# Reshaping a minibinder's interface with ribosomal protein uL18

Target, bacterial large ribosomal subunit protein uL18: MPNSIESRLRRARQTRAKIAELKVVRLAIHRSNSHIYAQLIDGSGSKVLASASTLEPELRKELPNGGTVTAAAVVGKRVAEKARGLGIETVAFDRSGFKYHGRVKALADAARENGLKF

Starting minibinder, 66 residues: GDPELEGLSPHEKDEVDLHLRMMRDAAARAGEGRFEAVRALAEHMEREVANPDLVRRAYRRWLAQQ

The site lay across the target's strands and adjoining loops. The binder's first helix rested against target H30, R31, Y37 and L55, its second helix reached target V48 and S51, and the loop that followed met target L55, P57 and R60.

All structures and outcomes here were computed, so they are predictions about binding rather than measurements. Each variant was built on the best design so far, called the baseline, and compared with it.

## The charged side chains of helix 1

The first variant, R21→D + R29→V, came out about level with the starting design. Binder R21 had donated a hydrogen bond to the backbone of target R31 while sitting near the positive target R8, and aspartate traded this for a salt bridge with R8. Valine removed a positive charge near target R16 and R26, but gave up contact with target I41 and a hydrogen bond to the G45 backbone. Gains and losses may have cancelled, and neither replacement was kept.

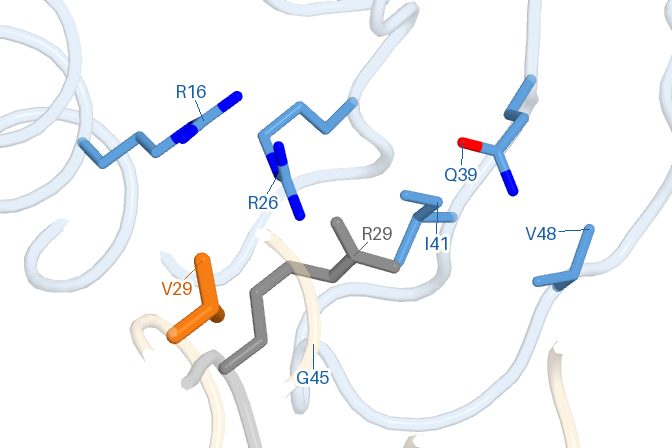
R29→V near target R16, R26, I41 and G45, with the old side chain in gray, the new one in orange and target residues in blue. Each close-up shows one of several predicted models, with close polar atoms joined by dashes; a bond that most other predictions lack is treated as absent in the text.

The calculation was similarly indifferent to R21→Q + R29→K. Glutamine lost the bond to target R31 and only grazed H30. Lysine found a salt bridge with target D94 but remained near the like charge of R26, while binder D25 lost its hydrogen bond to target H30. A new salt bridge had again come with losses, and the baseline stayed.

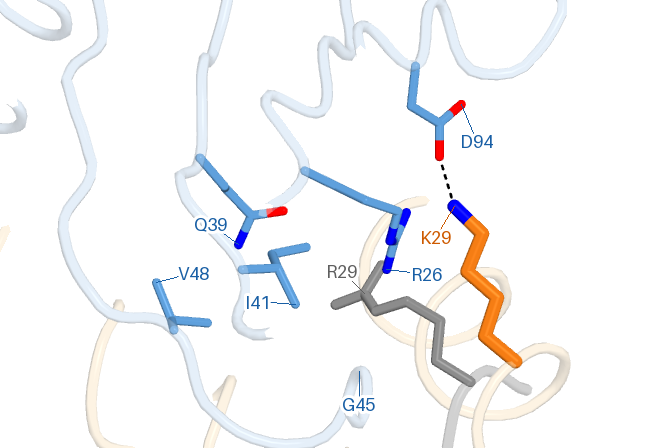
R29→K with target R26, G45 and D94.

H11→D was favored and became the baseline. Both histidine and aspartate merely brushed target S34, so direct contacts did not explain the gain. One possibility is that a negative charge suited the neighborhood of target R60.

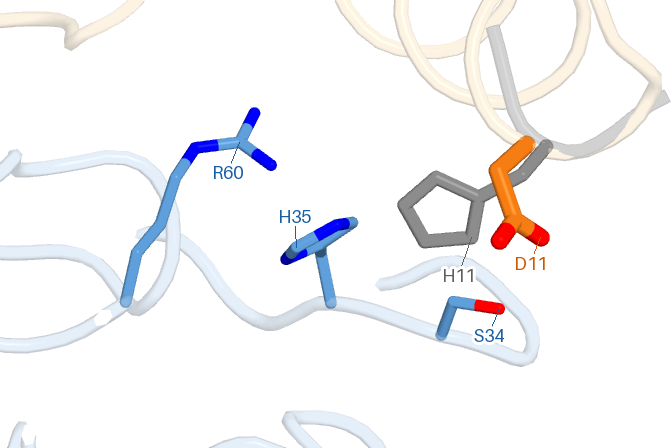
H11→D with target S34, H35 and R60.

## The central strands and their edges

L18→N + E48→H was strongly disfavored and was discarded. Binder L18, in helix 1, had nestled against target H30 and R31, whereas the more polar asparagine lay against S32. In helix 2, histidine lost the salt bridge from binder E48 to target K82 and made only glancing contacts. Losing nonpolar contact in the middle of the site was a plausible cost, though the pair did not separate the two effects.

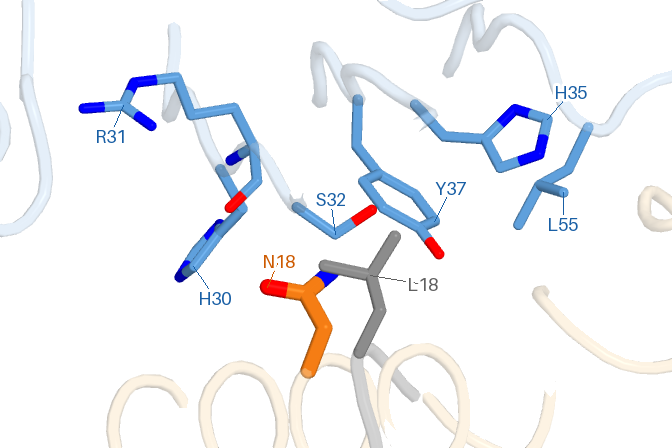
L18→N among target H30, R31, S32 and Y37.

The calculation also disfavored R29→Q + V49→I, leaving the baseline in place. Glutamine hydrogen-bonded to target R26 instead of the G45 backbone. In the binder's loop, isoleucine leaned on target L55 as valine had, but neighboring binder E48 lost its salt bridge with target K82. Earlier variants had given up the G45 bond without a net penalty, which cast some suspicion on the loop replacement without establishing it as the cause.

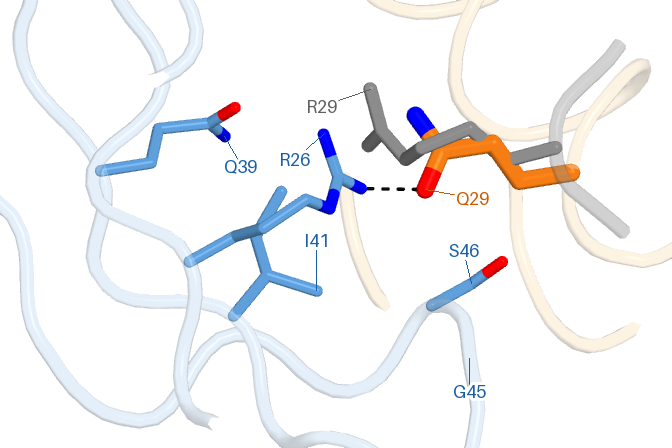
R29→Q with target R26, I41 and G45.

## Helix 1, between target R60 and H30

E15→Q made no appreciable difference and was not adopted. Glutamine preserved the contact with target L55 but lost the salt bridge to R60. Binder D11 then paired with that arginine and hydrogen-bonded to target H35, suggesting that a nearby acid could cover for the missing charge.

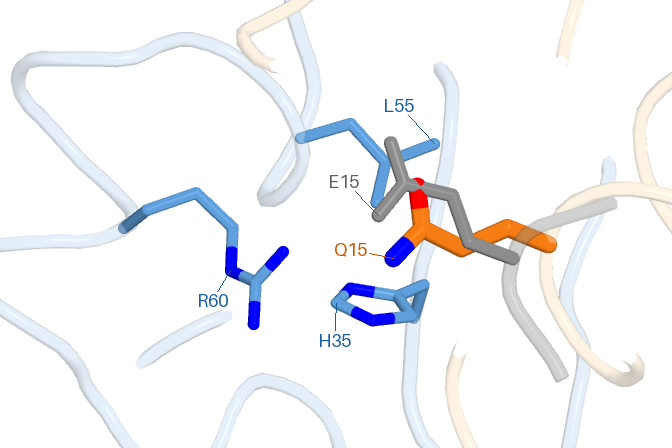
E15→Q with target H35, L55 and R60.

R21→N was neither favored nor disfavored, so arginine stayed. The short asparagine gave up the hydrogen bond to the target R31 backbone and scarcely reached H30; elsewhere, binder H44 lost contact with target A50. Arginine's bond appeared to bring little net benefit.

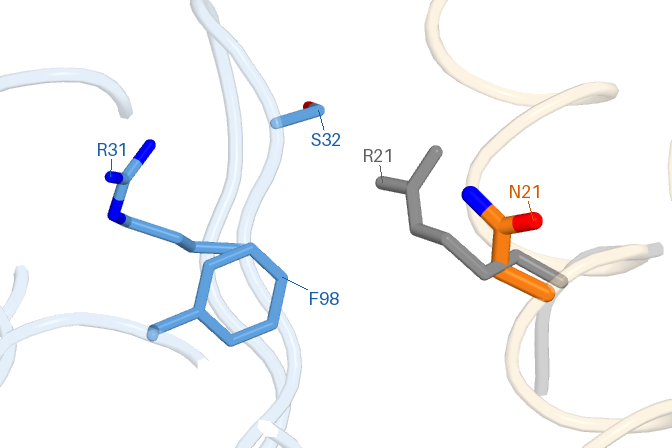
R21→N with target R31, S32 and F98.

With E15→D + A37→R, the design was heavily disfavored, and both replacements were dropped. Aspartate carries glutamate's charge on a side chain one carbon shorter, and it maintained neither the salt bridge with target R60 nor close contact with L55. In helix 2, arginine touched target S46 as alanine had. The contacts pointed to lost reach at binder position 15, although a cost from the bulky, positive arginine could not be excluded.

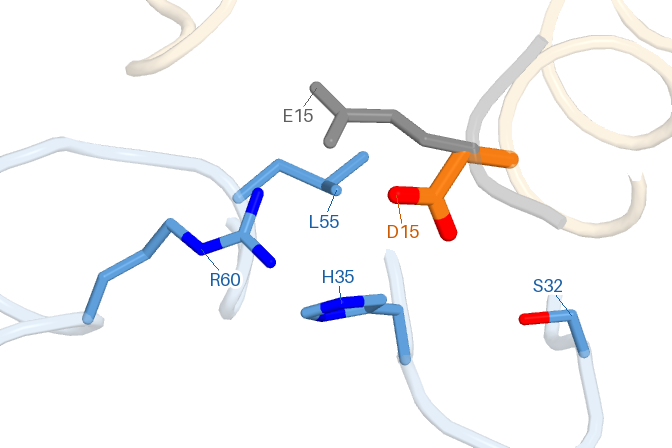
E15→D with target H35, L55 and R60.

D14→Y alone was strongly disfavored and was rejected. Binder D14 had formed a hydrogen bond with target S32, while tyrosine lost it and only skimmed N33. This polar turn of the target seemed to suit a compact hydrogen-bond acceptor much better than a large ring.

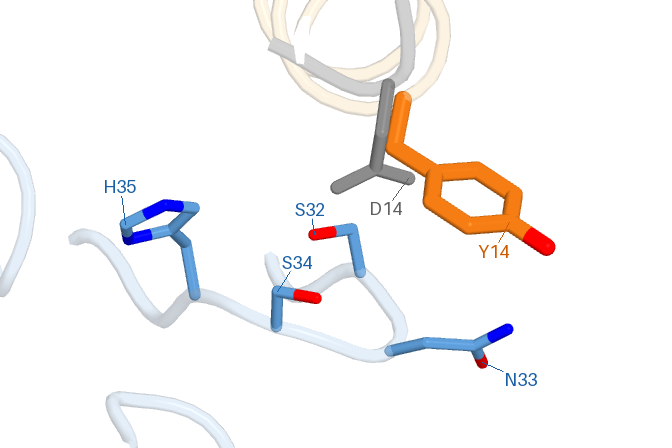
D14→Y beside target S32, N33 and S34.

D25→I left the prediction essentially unchanged and was not carried forward. Isoleucine stayed against target H30 but could not reproduce aspartate's hydrogen bond to it. That bond may have been worth little, or the added nonpolar surface may have compensated.

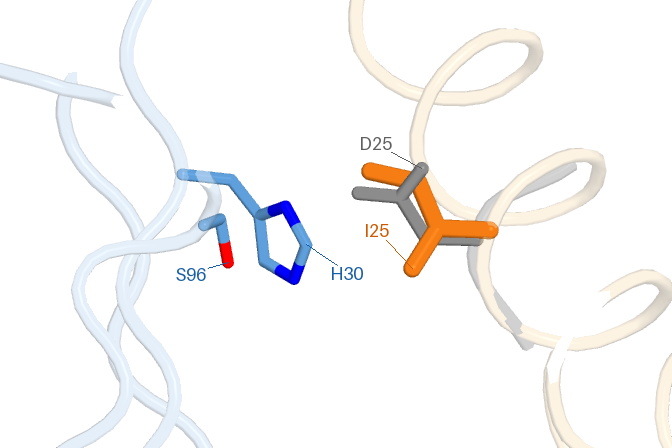
D25→I with target H30 and S96.

## Helix 2 and the adjoining loop

H44→L + A50→V was disfavored and set aside. Leucine retained contact with target V48 but lost histidine's contacts with target A50 and S51, including a hydrogen bond to the serine. In the binder's loop, valine preserved the backbone hydrogen bond with target L55 and the contacts with P57 and R60. New interactions, from binder L41 to target V48 and binder E48 to target S51, were apparently not enough. Either poorer coverage of the strand or a branched residue in the loop could have been responsible.

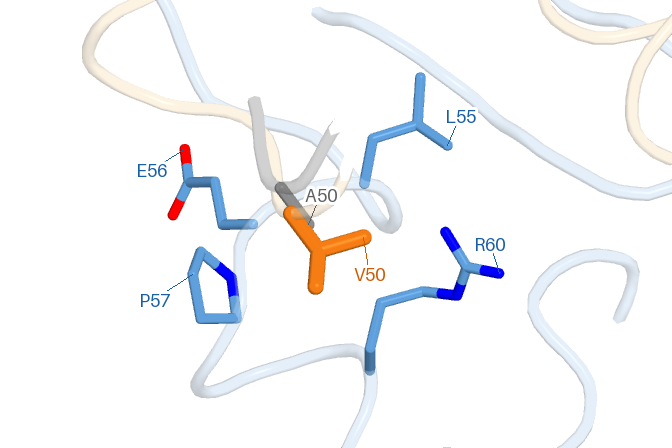
Binder A50→V with target L55, P57 and R60.

## Helix 1 against target F98 and L55

The calculation favored R21→M, which joined D11 in the baseline. Methionine surrendered the hydrogen bond to target R31 and settled against the rings of H30 and F98. Elsewhere, binder R29 gained contact with target R26, and binder A50 lost contact with target R60. Aspartate, glutamine and asparagine had also removed the positive charge at position 21, in variants that brought no gain. The benefit therefore probably came from fitting a flexible, nonpolar chain against an aromatic patch.

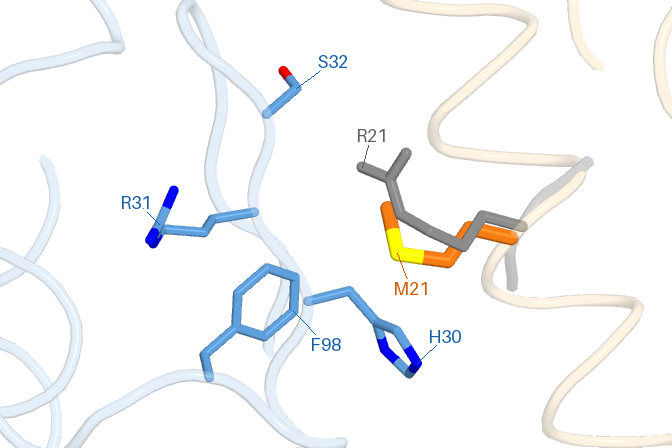
R21→M with target H30, R31 and F98.

E15→Y was sharply disfavored, and glutamate was retained. Tyrosine still lay against target L55, but the salt bridge to R60 disappeared. Binder H19 gained contact with target Y37, while binder M22 lost contact with target Q39. Since neutral glutamine had been tolerated on an earlier baseline, charge loss alone was an unlikely explanation. Taken together, the variants at position 15 suggested a need for glutamate's length and slender shape.

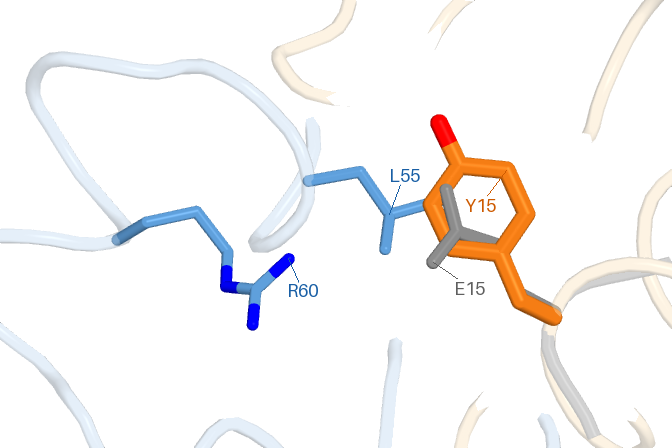
E15→Y with target L55 and R60.

## The surface around target Y37 and V48

H44→Y drew no clear preference from the calculation and was not kept. Tyrosine covered target V48 and A50 as histidine had, and hydrogen-bonded to the backbone of target S51. Binder E48 lost its salt bridge to target K82. One ring seemed to serve about as well as the other.

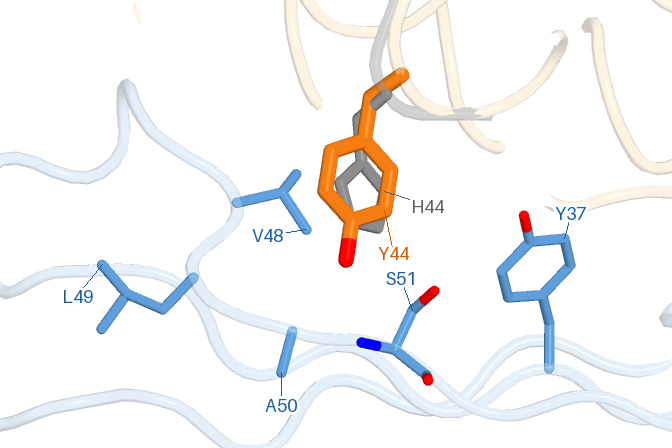
H44→Y with target V48, A50 and S51.

H19→F + H44→Y was favored, and both replacements entered the baseline. In helix 1, binder H19 had made only faint contact with target L55, whereas phenylalanine pressed against both Y37 and L55. Binder Y44 covered target V48 and A50, this time without a bond to S51. Binder A50 regained contact with target R60, and binder M45 lost contact with target Y37. Because H44→Y alone had changed little, the gain likely came from phenylalanine spanning two hydrophobic side chains, though cooperation between the replacements remained possible.

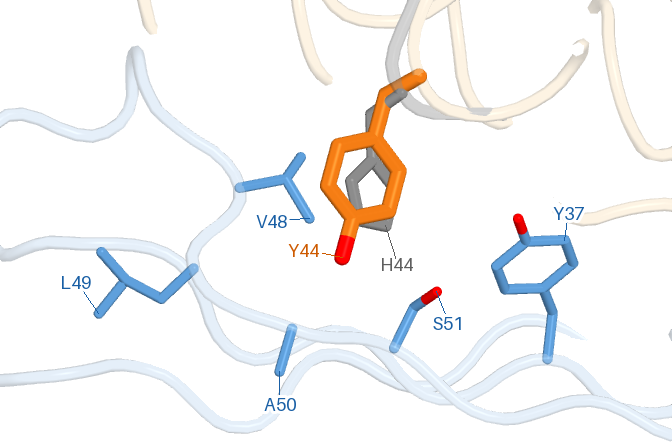
H44→Y in the paired variant, with target Y37, V48, A50 and S51.

Y44→E came out about even, so tyrosine remained. Glutamate gave up the ring's close fit against target V48 and A50, keeping only light contact with V48 and S51. This tolerance supported the inference that binder F19 mattered more than Y44.

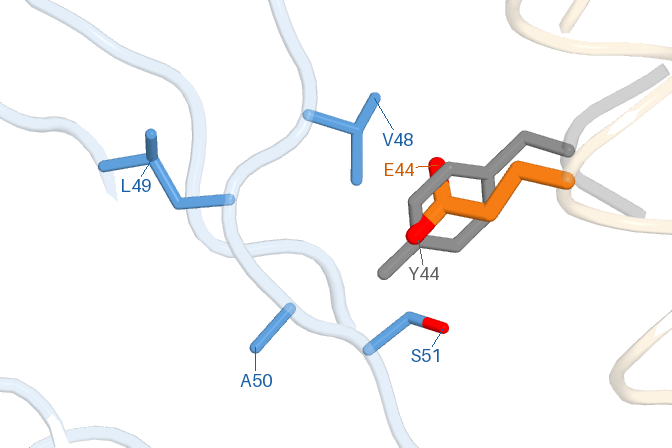
Y44→E with target V48, A50 and S51.

## The whole interface

The best design combined H11→D + H19→F + R21→M + H44→Y. The calculation favored it strongly over the start, and its interface was predicted with confidence.

Final sequence: GDPELEGLSPDEKDEVDLFLMMMRDAAARAGEGRFEAVRALAEYMEREVANPDLVRRAYRRWLAQQ

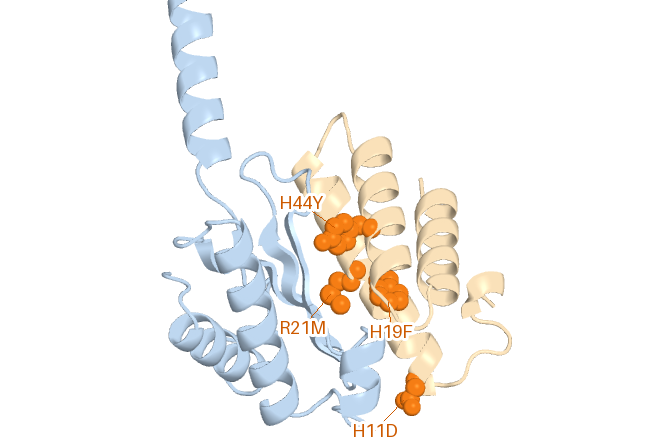
The final complex, with the target in pale blue, the binder in pale orange and the side chains that differ from the start as orange spheres.

Against this target, the predictions favored a nonpolar face on helix 1. Binder L18 and M22 covered the strands around target H30, F19 spanned target Y37 and L55, and M21 reached target H30 and F98. Around that face, they favored an acid at binder position 11, a compact acceptor at 14 for target S32, and glutamate or glutamine at 15 beside target L55. In the binder's loop, V49 and A50 held target L55 through side-chain contact and a backbone hydrogen bond.

Binder positions 25, 29 and 44 tolerated quite different side chains in at least some variants, and new salt bridges from 21 or 29 came with no net gain. The clearest thing to avoid was tyrosine at 14 or 15. With less certainty, because these replacements came in pairs, the predictions also argued against shortening 15, making 18 polar, or enlarging the loop residues at 49 and 50.